Nanobody edits against a gammaproteobacterial VOC family protein

Target sequence: MKISTYLFFEDQSRAALTFYQQVLGGELEAMMTFADVPESEGLDVPPAYRDRIMHGCLRLENHLLMASDSMPGQPYEGIRGCSITLSPDSMADGERLFAALAEGGRVEMPLAQTFWALRFGSLVDRFGVSWMINCETP

Starting nanobody: QVQLVESGGGLVQAGDSLRLSCAASGRTDTVIYYGWFRQAPGKERERVASIIEAQGYTDYADSVKGRFTISRDNAKRTLYLQMNTLKPEDTAVYYCAAIDPNAKTYWGQGTQVTVSS

Structure prediction before any mutation:
Amino acid sequence: MKISTYLFFEDQSRAALTFYQQVLGGELEAMMTFADVPESEGLDVPPAYRDRIMHGCLRLENHLLMASDSMPGQPYEGIRGCSITLSPDSMADGERLFAALAEGGRVEMPLAQTFWALRFGSLVDRFGVSWMINCETP
Amino acid sequence: QVQLVESGGGLVQAGDSLRLSCAASGRTDTVIYYGWFRQAPGKERERVASIIEAQGYTDYADSVKGRFTISRDNAKRTLYLQMNTLKPEDTAVYYCAAIDPNAKTYWGQGTQVTVSS
Repeated sequence: MKISTYLFFEDQSRAALTFYQQVLGGELEAMMTFADVPESEGLDVPPAYRDRIMHGCLRLENHLLMASDSMPGQPYEGIRGCSITLSPDSMADGERLFAALAEGGRVEMPLAQTFWALRFGSLVDRFGVSWMINCETP
Repeated sequence: QVQLVESGGGLVQAGDSLRLSCAASGRTDTVIYYGWFRQAPGKERERVASIIEAQGYTDYADSVKGRFTISRDNAKRTLYLQMNTLKPEDTAVYYCAAIDPNAKTYWGQGTQVTVSS
């Protein structure tokens, strides 16, 4: 049994997954648009939606980070009530990841020592995704 | 690789209802799109209904809106097409299809639906 993450964006899935690949590494295994549906007239979408992502997937070592964009007529209220926690192998990686993810976003709790971690911090990135960095290894 | 098998077709009268089933096996966990298609004699295959897995978004051909409903039972790995208020022009071979993240389409062998007046 495996757990994976699926994120929903209004129209930023490609930009977000590309950014996460730059920060986290891994491989973009899928970046299928609504226009990529073969042969069938699968969906009747406005032209501006044809390049939106129907399914995107970033493969990390032991995790899939997936995303898709909104369909026409569906209200988008952002990503709420969840956070992705990274547990880096070193404090140096934790500091690098925190700074990279926070660029263009908002720091909610600065990365610092706590009673449970050598470094802990939280942020919301430029795409509205919440992250926590929890480093217990020097 | 995904295998699809349709069932539930048959001969019915205009105004009747019928439910088609499509049993999916193999790597069904990777499927991002399911659809029902139909092909009447001498005509091109046309999309009837579709569902995009992650979003749960459904879409229908204009000719079947309000009469047909696509749905899923994930526990049984089965796709359904509920067809209400059937008309003679709905007569066709009905196929289910699945699309994986590499845009590869998998088709079933089809099931015949015949609607008599």

The site combined target strands, including Tyr6, Phe8, Met32, Met54, His55 and Ser68, with helical Phe34 and the loops around Leu43 and Met71. The starting nanobody met it through Ile32 in CDR1, framework Arg47, Ile52, Ala54, Gln55 and Tyr57 in CDR2, and Pro101 in CDR3. Numbering is sequential along each chain and follows no antibody scheme.

All structures and outcomes here were computed, so they may not match real binding. Each candidate was made from, and compared with, the best design so far, called the reference. Edits always refer to the nanobody.

Q55M + I99S ranked far worse than the starting design. The binder's Gln55 had hydrogen-bonded to target Ser68, while its Ile99 only grazed target Met32 and Val37. Methionine is a poor substitute for a hydrogen-bonding amide, and serine offers little hydrophobic surface, but without a reliable model of the complex neither could be singled out.

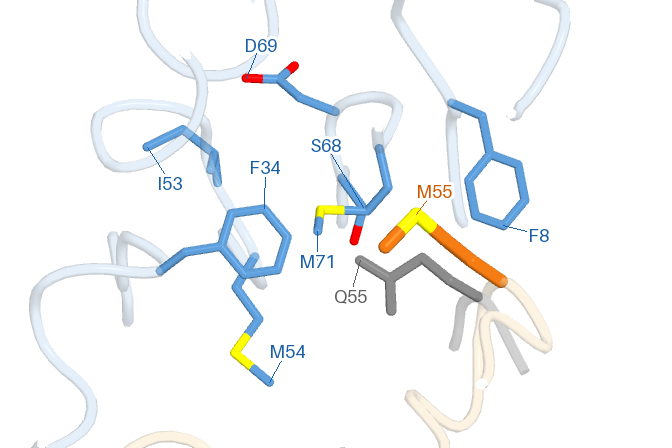
Q55M near target Phe8, Phe34 and Ser68, with the old side chain in gray, the new one in orange and target residues in blue. Here and below, any dashes link polar atoms that lie close in one sampled model; the text goes by what most predictions agree on, which may be fewer bonds.

With I32V + P101Q, computed binding went up. In CDR1, the smaller valine kept isoleucine's contacts with target Met32, Met54 and His55. In CDR3, proline had simply rested against target His55, whereas glutamine hydrogen-bonded to it and reached target Ala30. That polar pairing is a plausible source of the gain, though the edits were not separated. This became the reference.

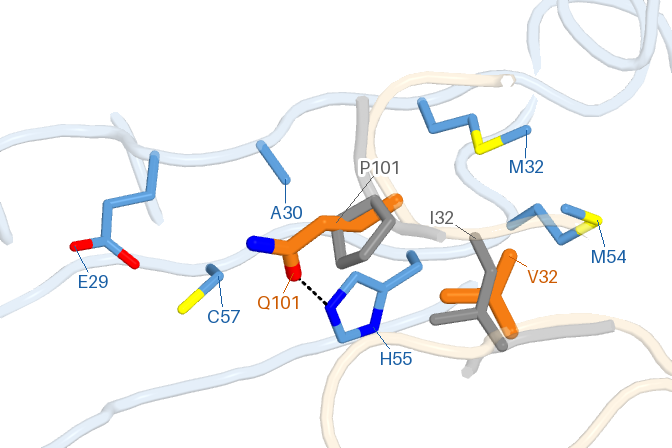
I32V + P101Q among target Ala30, Met32, Met54 and His55.

Q101I + T105K was a poorer predicted binder. The new isoleucine still touched target Ala30 and His55 but could not make the hydrogen bond. The binder's Lys105 formed a salt bridge with target Glu41, where threonine had had no lasting contact. An exposed salt bridge is often worth little, and this one may not have offset the lost bond.

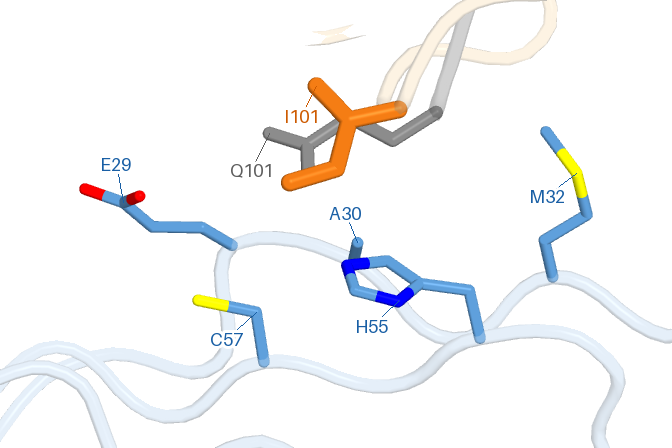
Q101I beside target Ala30 and His55.

The predicted effect of Y57T + D100G was negative. The binder's Tyr57 had lain against target Met71, and threonine made no consistent contact. Glycine at 100 brushed target Met32 as aspartate had, though it may have loosened CDR3. A hydrogen bond that the reference made from its Gln55 to the backbone of target Met54 also disappeared.

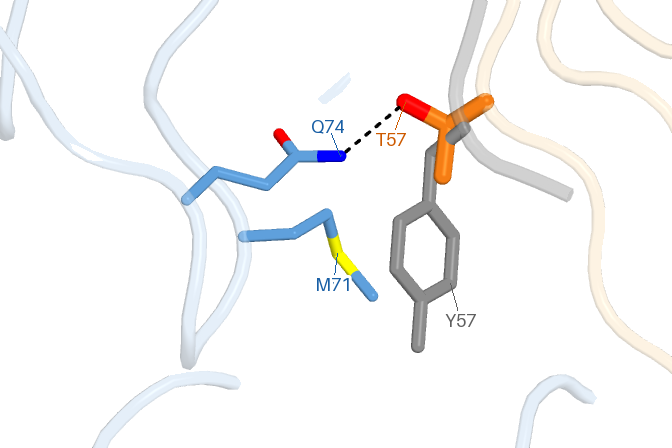
Y57T with target Met71 and Gln74.

Y57R + N102D was predicted to bind more weakly. Arginine kept the contact with target Met71 and added Gln74, but the binder's Gln55 lost its bond to the target Met54 backbone. Like asparagine before it, Asp102 in CDR3 only skimmed target Glu29, although it now brought a negative charge near that acid, which may have been unfavorable.

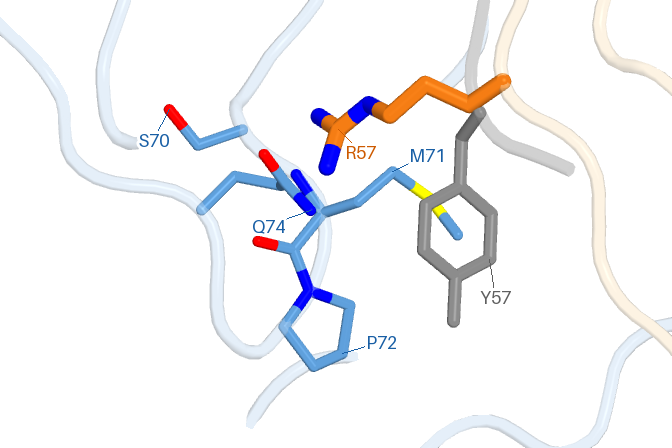
Y57R near target Met71, Pro72 and Gln74.

D100T + A103W ranked worse. Threonine left the faint contact with target Met32 unchanged. The binder's Ala103 had hardly reached target Met32 and Asp36, while tryptophan lay against both and against Pro38. The added contact does not explain the decline.

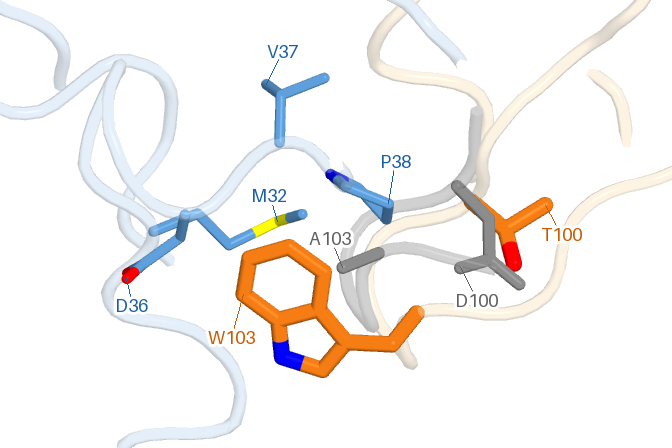
D100T + A103W beside target Met32, Asp36 and Pro38.

Y57V + D100N left computed binding about the same, and the reference stayed. Valine held on to target Met71 and added Gln74, asparagine still only grazed target Met32, and the binder's Tyr33 gained contact with target Met54. At least in this pairing, a small hydrophobic side chain could stand in for the ring at 57.

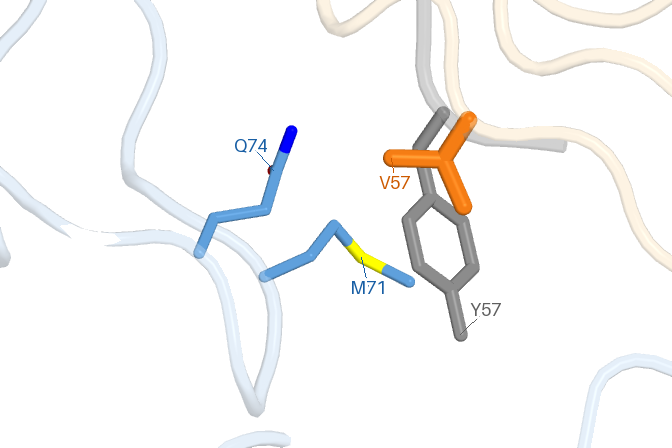
Y57V next to target Met71 and Gln74.

For A54L + Y57F, computed binding fell sharply. The binder's Ala54 had sat against target Tyr6 and Phe8, and its Tyr57 against target Met71, but the edited complex could not be modelled with confidence. Since phenylalanine removes only a hydroxyl, the likelier problem was leucine crowding the two target rings, though this remains an inference.

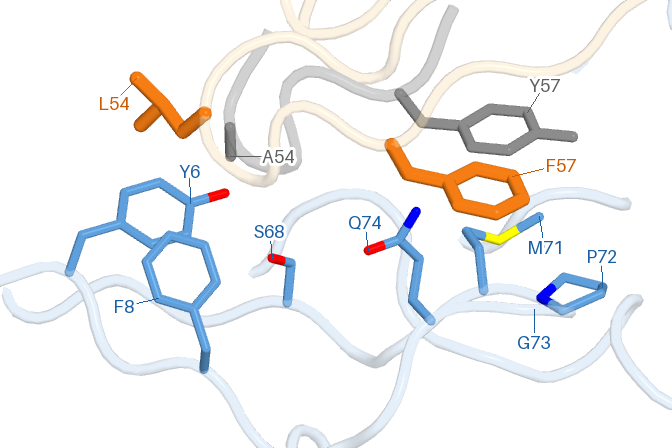
A54L + Y57F with target Tyr6, Phe8, Met71 and Gln74.

Y57R + N102K made a poorer predicted binder. Arginine retained target Met71 and hydrogen-bonded to the backbone of target Pro72. Lysine at 102 lost asparagine's slight touch on target Glu29 despite its complementary charge, and the bond from binder Gln55 to target Met54 went too. Arg57 had now fared worse alongside either charge at 102, which casts some suspicion on the arginine.

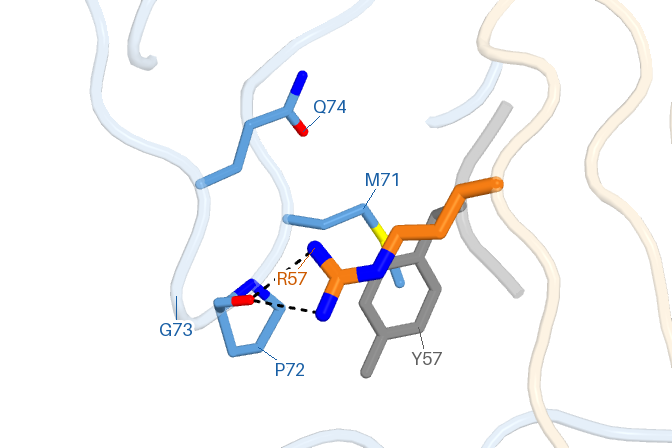
Y57R alongside target Met71 and Pro72.

V32I + D59V ranked far worse and gave no dependable binding geometry. In the reference, the binder's Val32 nestled against target Met32, Met54 and His55, and its Asp59, in CDR2, lightly touched target Asp44. Isoleucine at 32 had been accommodated in the starting design, so valine at 59 is the stronger suspect, although the faint original contact does not show why.

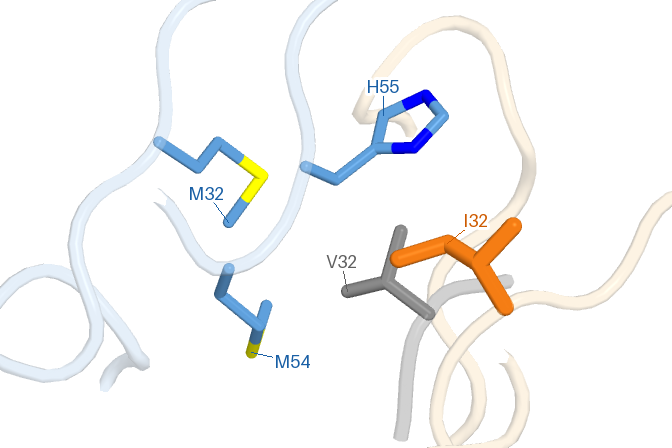
V32I against target Met32, Met54 and His55.

Y57K + T105L was predicted to bind more weakly. Lysine kept tyrosine's contact with target Met71, and leucine at 105 gained only a glancing one with target Glu41. The contacts say little here, but as with arginine, a positive charge may have been a poor match for the methionine.

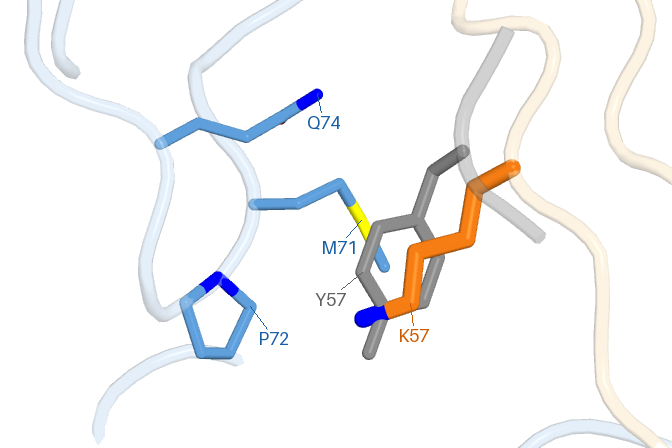
Y57K near target Met71, Pro72 and Gln74.

D59E + I99W was a better predicted binder. One carbon longer than aspartate, glutamate went from grazing target Asp44 to lying along Leu43 and Asp44 and hydrogen-bonding to the Asp44 backbone. In CDR3, tryptophan kept isoleucine's contact with target Val37 and extended to Glu41. Both edits thus engaged the same target loop, and fuller coverage of it probably helped.

Elsewhere, the binder's Tyr33 gained target Val37 and Met54. Its Gln55 gained target Phe8 and lost the bond to the target Met54 backbone, so that bond was evidently dispensable. This candidate became the reference.

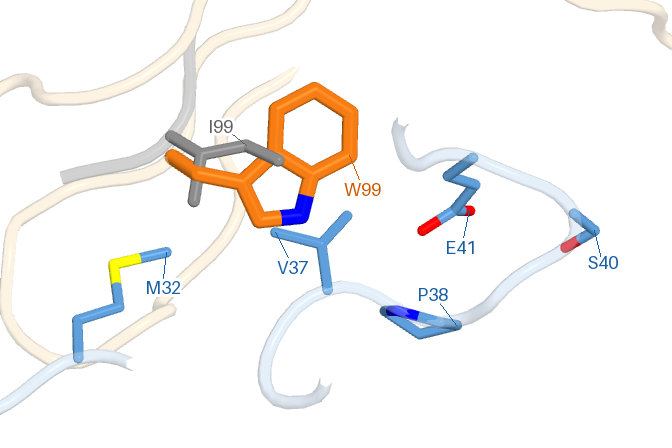
I99W beside target Val37, Pro38 and Glu41.

Computed binding went down with Q55L + A103L. The binder's Gln55 had touched target Phe8 and hydrogen-bonded to Ser68 and the Asp69 backbone. Leucine contacted Phe8, Phe34 and Ser68 but made neither bond. Leucine at 103 added target Met32 to alanine's contact with Asp36. Meanwhile, binder Val32 lost target Met54 and binder Ile52 lost target Met71, suggesting that the central fit was disturbed.

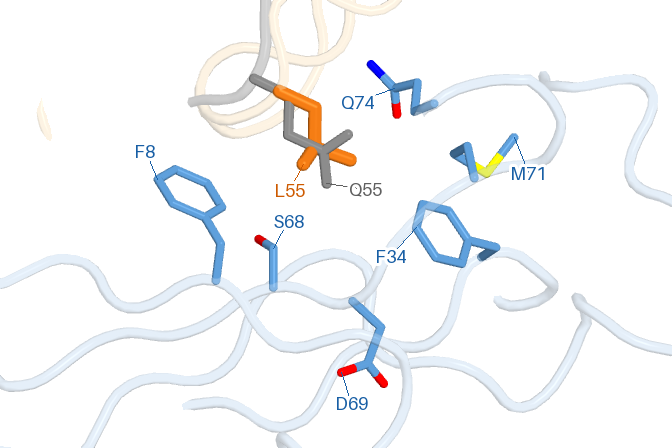
Q55L among target Phe8, Phe34, Ser68 and Asp69.

I52V + Q55L ranked about level with the reference, which was kept. Valine at 52 retained target Leu43 and Met54 but gave up Phe34 and Met71. Leucine at 55 again lacked glutamine's hydrogen bonds, this time touching target Phe8, Ser68 and Met71. Those bonds were therefore not essential, and the smaller neighbor may have let leucine settle more comfortably.

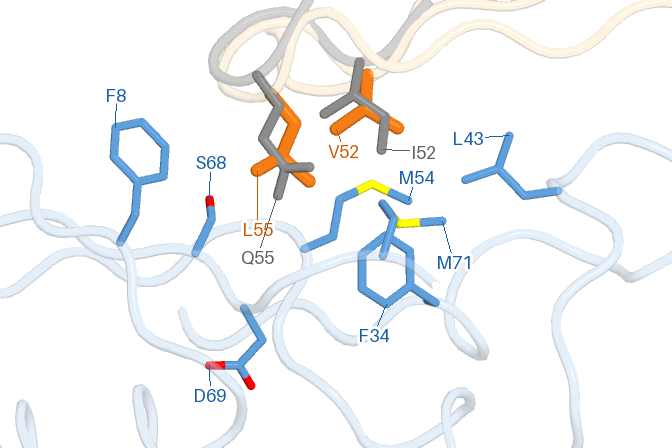
I52V + Q55L with target Phe8, Phe34, Leu43, Met54 and Met71.

Q55L + W99I had a negative predicted effect. Leucine again traded glutamine's hydrogen bonds for contact with target Phe8, Phe34 and Ser68. Isoleucine at 99 kept target Glu41 but lost Val37. The binder's Tyr33 also lost target Gly42 and Met54, and its Tyr57 lost target Leu43. This fits the idea that tryptophan supported the contacts around that loop, though Leu55 may share the blame.

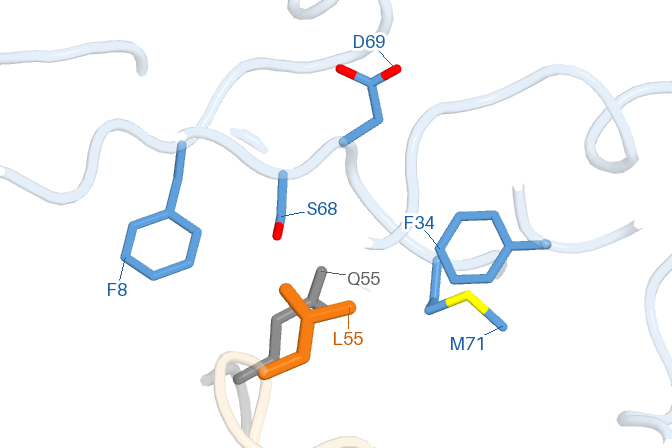
Q55L near target Phe8, Phe34 and Ser68.

The best design overall carried I32V + D59E + I99W + P101Q. It ranked far better than the start, with moderate confidence in its predicted interface.

Final nanobody: QVQLVESGGGLVQAGDSLRLSCAASGRTDTVVYYGWFRQAPGKERERVASIIEAQGYTEYADSVKGRFTISRDNAKRTLYLQMNTLKPEDTAVYYCAAWDQNAKTYWGQGTQVTVSS

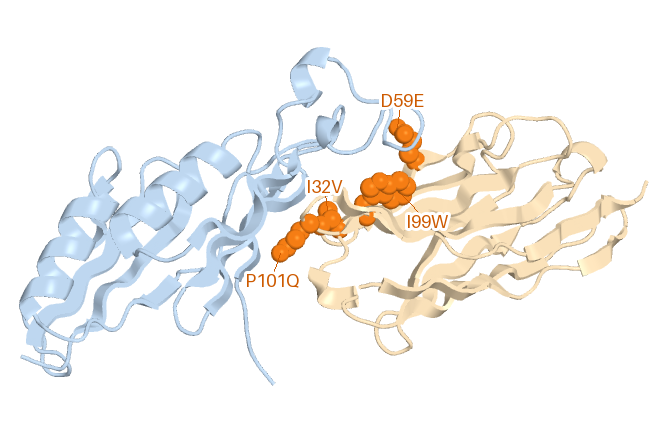
The whole final complex, with the target in pale blue, the nanobody in pale orange and side chains that differ from the start as orange spheres.

For this target, the predictions favor a hydrophobic center, with binder Val32, Tyr33 and Ile52 gathered around target Met54. They favor covering the target's Val37 to Asp44 loop with a large aromatic at binder position 99 and a glutamate long enough to reach the backbone at 59. At 101 they favor glutamine, which can hydrogen-bond to target His55. Binder position 54 looks best kept small against target Tyr6, and 57 as tyrosine, or possibly valine, against target Met71. Glutamine is the safer choice at 55, facing target Ser68 and Asp69, since leucine held level only alongside Val52.

The predictions argue against positive charge at binder position 57, bulk at 54 or 103, and valine at 59, and showed no benefit from added charge at 102 or 105. Because every candidate paired its edits, these preferences for single positions remain inferences.